# Designing a minibinder for an anticodon-binding domain

The target is an anticodon-binding domain-containing protein from a Dehalococcoidia bacterium.

Target sequence: MPELQRFSVSSLTSYKSLKAQLRQANTLGAHYTVIIGEQEVKTGTVILRDMTTAEQRTIPLAELEELLQ

Starting binder: SLGGVEYGISFRLEKDENGDVEELILKVIKIEGGKEETFEAHSIKEIDEVIKKLEIKSPYDLRLFKLLKKVIEILVNIKDLKNAVAITIYFDNQ

Structure prediction before any mutation:
Amino acid sequence: MPELQRFSVSSLTSYKSLKAQLRQANTLGAHYTVIIGEQEVKTGTVILRDMTTAEQRTIPLAELEELLQ
Amino acid sequence: SLGGVEYGISFRLEKDENGDVEELILKVIKIEGGKEETFEAHSIKEIDEVIKKLEIKSPYDLRLFKLLKKVIEILVNIKDLKNAVAITIYFDNQ
Repeated sequence: MPELQRFSVSSLTSYKSLKAQLRQANTLGAHYTVIIGEQEVKTGTVILRDMTTAEQRTIPLAELEELLQ
Repeated sequence: SLGGVEYGISFRLEKDENGDVEELILKVIKIEGGKEETFEAHSIKEIDEVIKKLEIKSPYDLRLFKLLKKVIEILVNIKDLKNAVAITIYFDNQ
């Protein structure tokens, strides 16, 4: 039954880099990671990373639902 | 974050086989001046309450929490989400 679940990884600025968070997301089996950093906050976008191919796309937040369905 | 406030954020969302939310937990640890405070939300409405309780002074931090809330709302609304999705948040120290 499962499905799915979701998971966020967060860090205090002084503790975990983006690279460390992506390693954790990979260990937890994420298919995609939604990345929020300083640029994304300023522009209202997110980066969507395909954890299998390592491709990253910066997308407007409005596009996220369509891409994850 | 700016201004000497740091946050630890973790999030978990579980859905049942029909795509309905079975569990939603957002935990926020606020560290300011060596003190830690922990806040939890278990629904979208409670996320708004946590944002108010955090008394966020940095406009950047407020936009970050609002963007995070919007990402969570999107994940909640996807009924047929079959892929595991992680959210990563990183701050440049400023």

All structures and effects here come from comparing computer predictions of the interface, and none has been measured.

## Strand 1 and the loops

Problem: What happens when the binder's first strand takes the replacements Gly8 to Lys, Ile9 to Glu and Phe11 to Leu?

Solution: Computed binding goes up, and this design becomes the current lead. None of the old residues keeps steady contact with the target. Now Lys8 lies against target Thr13 and Tyr15, Glu9 makes a hydrogen bond involving the backbone with target Ser11, and Leu11 meets target Val9. Recruiting this strand probably helps, though no single replacement can take the credit.

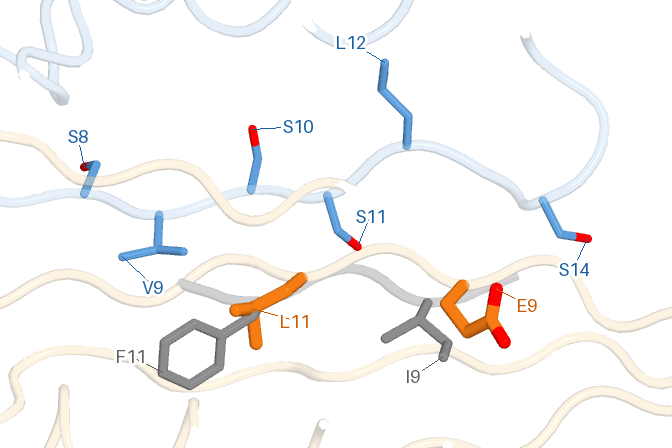
Phe11 to Leu and Ile9 to Glu near target Val9, Ser11 and Ser14, with old side chains gray, new ones orange and target residues blue. These views use one predicted model apiece and draw its polar contacts as dashes; the text follows the consensus of the predictions, so the two can differ.

Problem: With those three in place, how does the loop replacement Asn83 to Tyr fare?

Solution: It is predicted to be neutral and is not kept. Tyrosine loses asparagine's hydrogen bond to target His31, stays against His31 and Tyr32, and reaches target Leu68. The added packing may offset the lost bond.

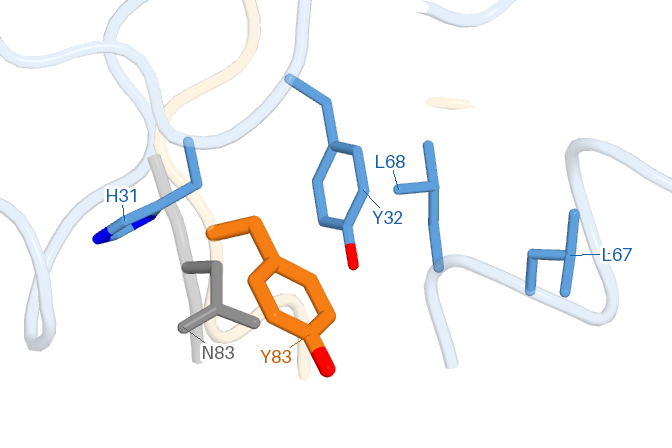
Asn83 to Tyr beside target His31, Tyr32 and Leu68.

Problem: What about Lys8 to Glu and Glu9 to Pro in strand 1, with Ile78 to Phe in a loop?

Solution: The calculation disfavors this design. Glu8 only grazes the target. Pro9 meets target Leu12 but loses the bond to Ser11, and proline has no backbone NH to donate. Phe78 keeps target Leu68 but lets go of Glu65. Any of these could contribute.

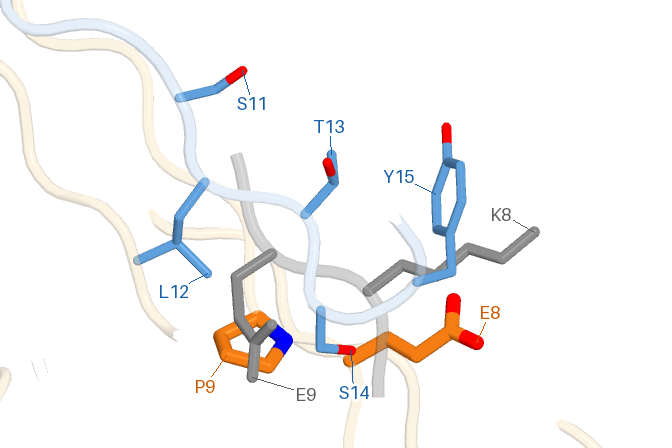
Glu9 to Pro and Lys8 to Glu along target Ser11 through Tyr15.

Problem: Does the loop replacement Phe91 to Tyr matter?

Solution: Computed binding holds about level. Both rings only brush target Ser14, and tyrosine also skims target Glu38, with no hydrogen bond evident for its hydroxyl.

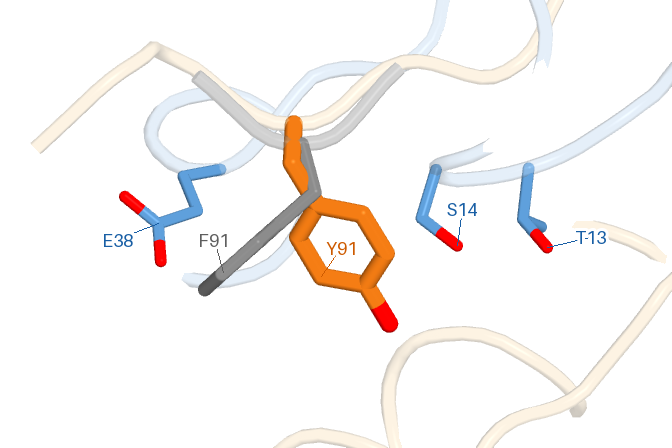
Phe91 to Tyr near target Ser14 and Glu38.

## Along strand 1

Problem: What does Leu13 to Asp do?

Solution: This is a predicted loss. Leucine lightly touches target Phe7, Ser8 and Val9, whereas aspartate holds no steady contact. The binder shifts, and its Leu11 and Leu81 lose target Val9 and Phe7, respectively. A charge may sit poorly beside this partly nonpolar stretch.

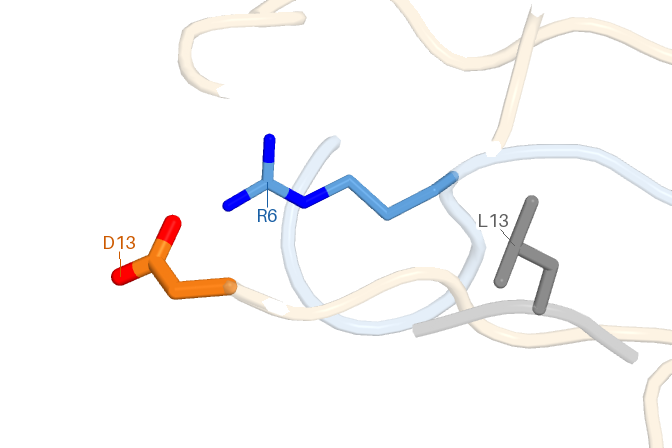
Leu13 to Asp near target Arg6, with the old binder laid onto the new pose.

Problem: How does the design respond to Glu6 to His?

Solution: The predicted effect is negligible. Glutamate skims target Ser14 and Tyr15, and histidine only Ser14, so the position seems peripheral.

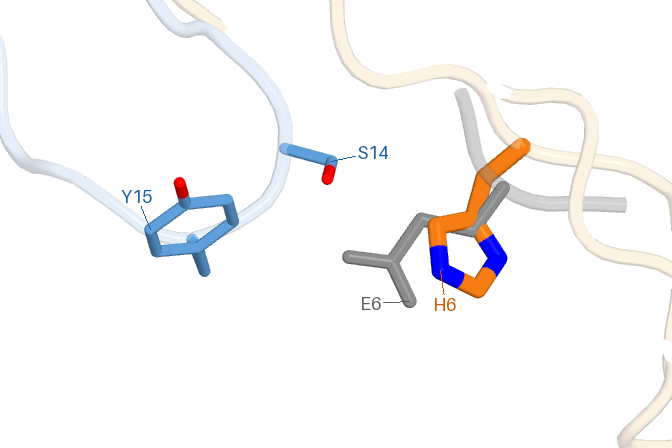
Glu6 to His near target Ser14 and Tyr15.

Problem: What follows from Leu13 to Ile, Asp16 to Met in the adjoining loop, and Val85 to Ala in strand 4?

Solution: Together they are predicted to be neutral, and the current lead stays. Ile13 pairs its backbone with target Ser10, and Met16 finds target Gln5. Ala85 trades valine's packing against target Tyr32 and Leu68 for backbone pairing with Val9. Gains and losses apparently balance.

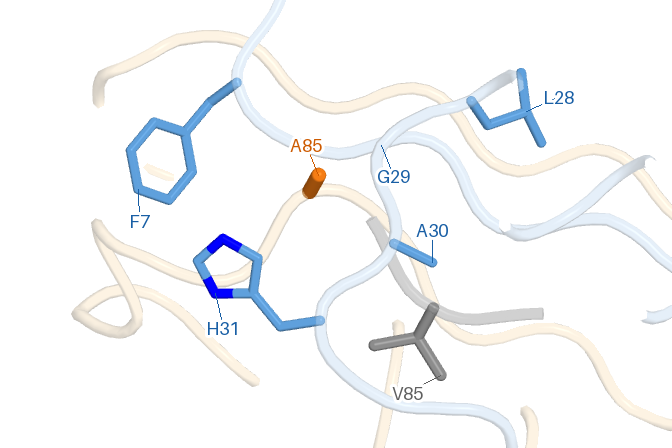
Val85 to Ala near target Phe7, Ala30 and His31, with the old binder laid onto the new pose.

## Helix 2 and the neighboring strands

Problem: What is the effect of Leu68 to Ala in the binder's second helix?

Solution: It is computed to be unfavorable. Both side chains only graze target Ile36, so direct contact explains little. Binder Ala86 and Thr88 lose target Thr33, however, suggesting that leucine's bulk helps position strand 4.

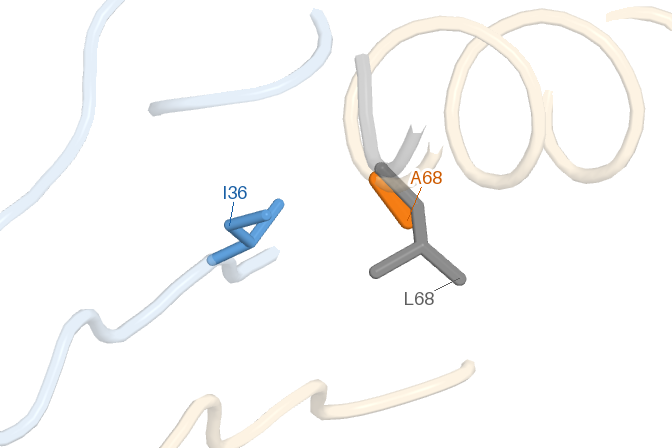
Binder Leu68 to Ala near target Ile36.

Problem: How do Lys8 to Arg, Tyr60 to Phe in helix 2, and Asn83 to His fare together?

Solution: The calculation shows no clear preference. Arg8 keeps target Tyr15 but loses Thr13. Phe60 retains target Glu38 and Val41 and adds Lys42. His83, like tyrosine earlier, stays against target His31 and Tyr32 without the hydrogen bond, which therefore looks dispensable.

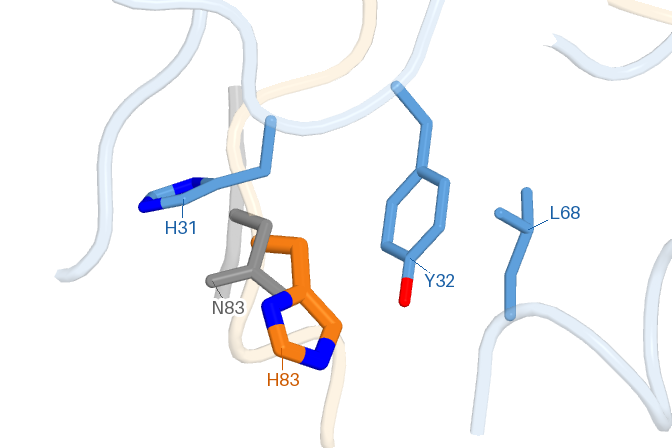
Asn83 to His beside target His31 and Tyr32.

Problem: What comes of Leu64 to Ile and Val71 to Ala in helix 2, with Val85 to Ile?

Solution: The result is a large predicted loss. Ile64 still meets target Val41, and Ile85 adds target Phe7 to valine's contacts. Ala71, however, loses target Val34 and Leu64, and strand 4 slips off target Thr33. A hollow in the hydrophobic interface is a plausible cause, although Ala71 is not tested alone.

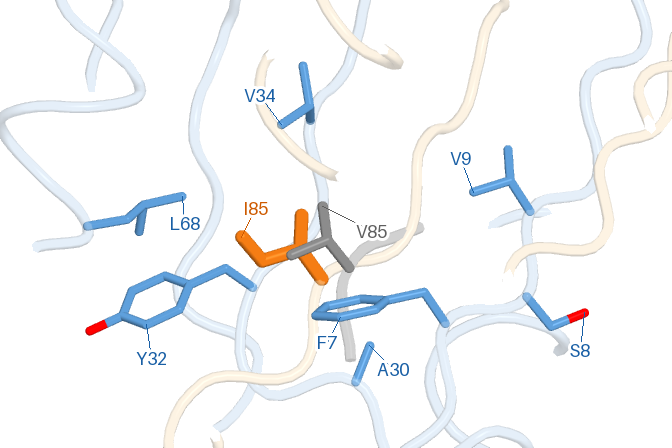
Val85 to Ile among target Phe7, Tyr32 and Leu68.

Problem: What does Ser10 to Asn do in strand 1?

Solution: Computed binding hardly moves. Both small polar residues only brush target Ser11, and asparagine's reach toward target Thr13 is equally faint.

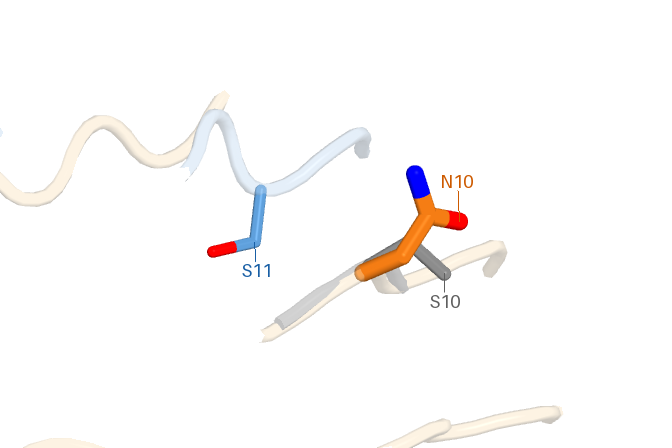
Binder Ser10 to Asn near target Ser11.

Problem: And Ala86 to Ser in strand 4?

Solution: This is predicted to be neutral. Serine preserves the packing against target Ala25 and Thr33 and the backbone pairing with Tyr32 and Val34. It adds a hydrogen bond to the backbone of target Ser11, which may merely repay the cost of taking a hydroxyl out of water.

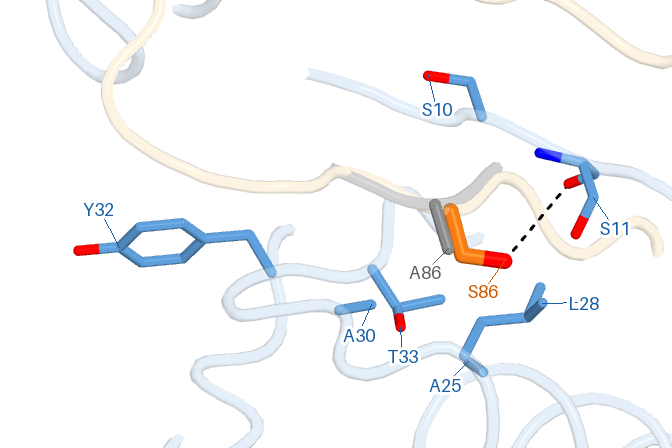
Ala86 to Ser among target Ser11, Ala25 and Thr33.

Problem: How does a design with Glu6 to Ile, Arg63 to Ile in helix 2, and Val85 to Asp compare?

Solution: Computed binding goes down sharply. Ile6 has no steady partner, while Ile63 settles against target Val41. Asp85 leaves target Tyr32 and Leu68 for His31, and the shifted binder loses the contact between its Val71 and target Val34. A carboxylate facing a hydrophobic patch is the likeliest culprit, though it is not isolated.

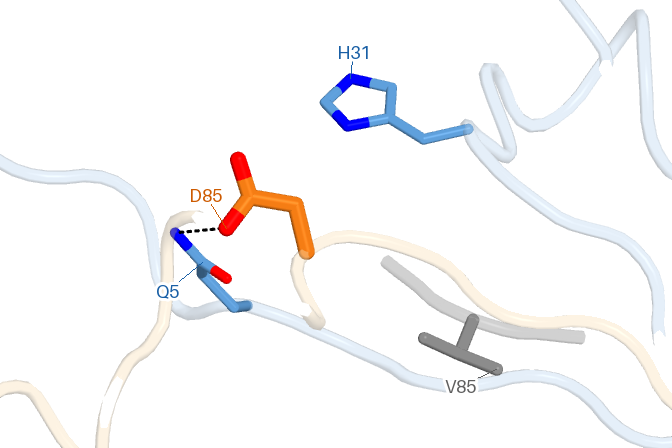
Val85 to Asp near target Gln5 and His31, with the old binder laid onto the new pose.

## Around strands 1 and 4

Problem: What happens with Phe91 to Arg, in the loop after strand 4?

Solution: It is favored by the calculation and joins the current lead. Like phenylalanine, arginine only grazes target Ser14. Binder Glu9 gains hydrogen bonds to Ser14, but these also appear in the neutral designs carrying Ala85 or Ser86. The contacts leave this gain unexplained.

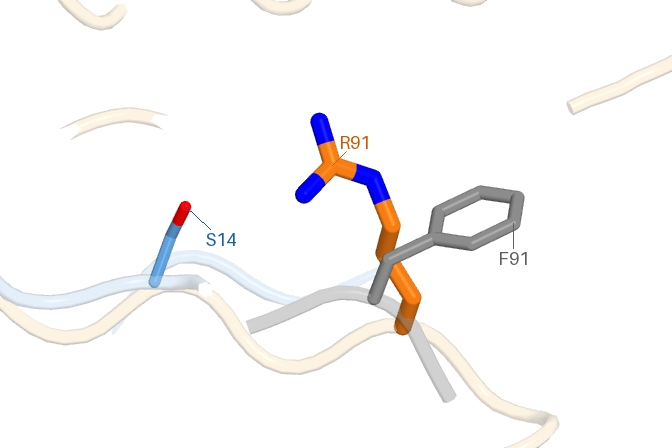
Phe91 to Arg near target Ser14.

Problem: With Arg91 in place, what about Ala84 to Pro just before strand 4, and Ala86 to Val and Ile89 to Pro within it?

Solution: The combination is predicted to be deleterious. Pro84 loses target Leu28, Val86 exchanges target Thr33 for Ala30, and Pro89 gives up packing against target Leu12 and Ser14. Their backbone hydrogen bonds survive, so poorer side-chain fit or proline's rigidity may be responsible.

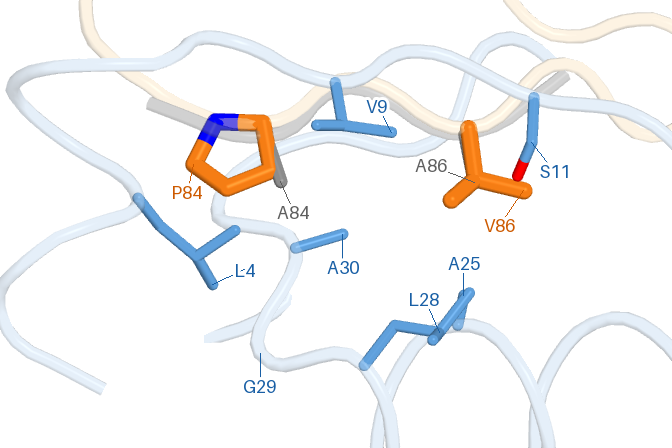
Ala86 to Val and Ala84 to Pro near target Ala25, Leu28 and Ala30.

Problem: How does Glu14 to Ser in strand 1 fare?

Solution: The prediction is essentially unchanged. Serine loses the salt bridge to target Arg6 and only skims Phe7, Ser8 and Val9. Binder Arg12 also stops sitting close to Arg6, so relief of that repulsion may compensate.

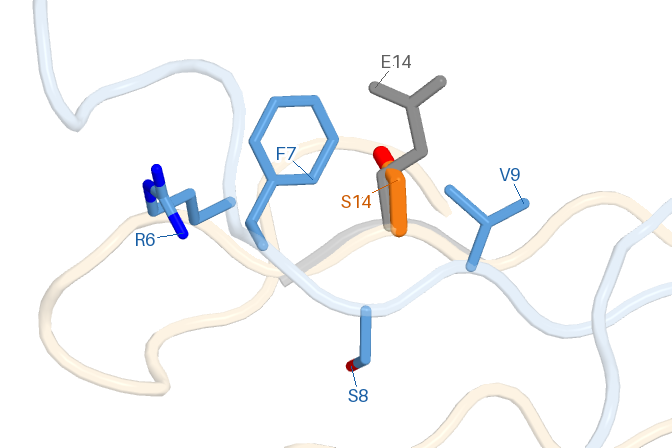
Glu14 to Ser near target Arg6 through Val9.

Problem: What results from Leu64 to Asp and Lys70 to Phe in helix 2, with Ile87 to Val in strand 4?

Solution: This design is strongly disfavored by the calculation, and the binder can no longer be placed reliably. In the current lead, Leu64 covers target Val41, Lys70 rests on target Leu61, and Ile87 pairs with target Ser11 while touching Leu12. Aspartate beside a valine is chemically suspect, but no new contacts are available to assign blame.

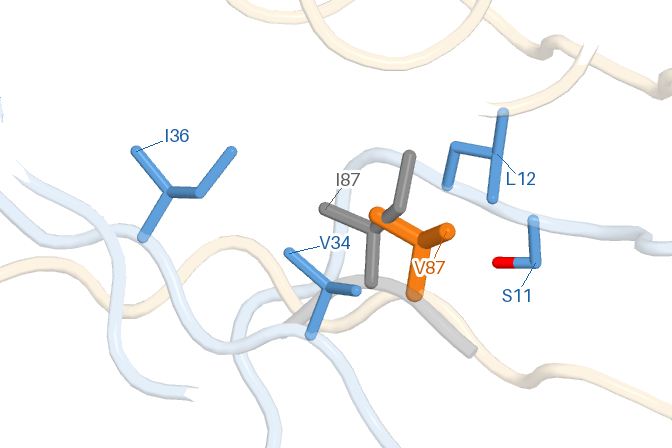
Ile87 to Val near target Ser11, Leu12, Val34 and Ile36.

## The whole interface

The best design carries Gly8 to Lys, Ile9 to Glu, Phe11 to Leu and Phe91 to Arg. Its predicted binding is far better than the starting binder's, and its interface is modelled with confidence.

Final binder: SLGGVEYKESLRLEKDENGDVEELILKVIKIEGGKEETFEAHSIKEIDEVIKKLEIKSPYDLRLFKLLKKVIEILVNIKDLKNAVAITIYRDNQ

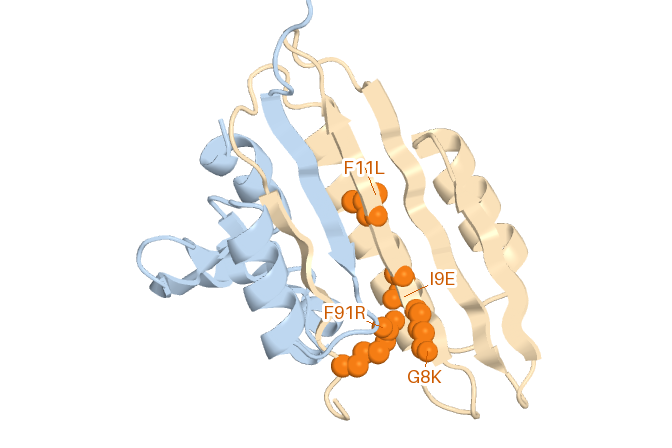
The final complex, with the target pale blue, the binder pale orange and side chains that differ from the start as orange spheres.

The predictions favor a binder that pairs with the target's backbone along two stretches. Binder residues 84, 86, 88 and 90 follow target His31 through Ile36, while residues 9, 11, 13 and 15 follow target Ser14 back to Ser8. Alanine or serine fits at binder position 86. Lys8, Glu9 and Leu11 are favored as a group, and Arg91 is preferred to either aromatic residue tried.

The modelled interface also relies on hydrophobic side chains in helix 2. Binder Leu64, Leu67, Val71 and Ile74 together cover target Val34, Ile36, Val41, Leu61 and Leu64, while binder Leu68 meets target Leu12. Binder positions 13 and 85 appear best kept nonpolar, whereas 6, 10, 14 and 83 tolerate the polar alternatives tried.

The calculations argue against aspartate at binder position 13 and alanine at 68. With less certainty, because these come in combinations, they also discourage aspartate at 64 or 85, alanine at 71, and proline in or beside the pairing strands.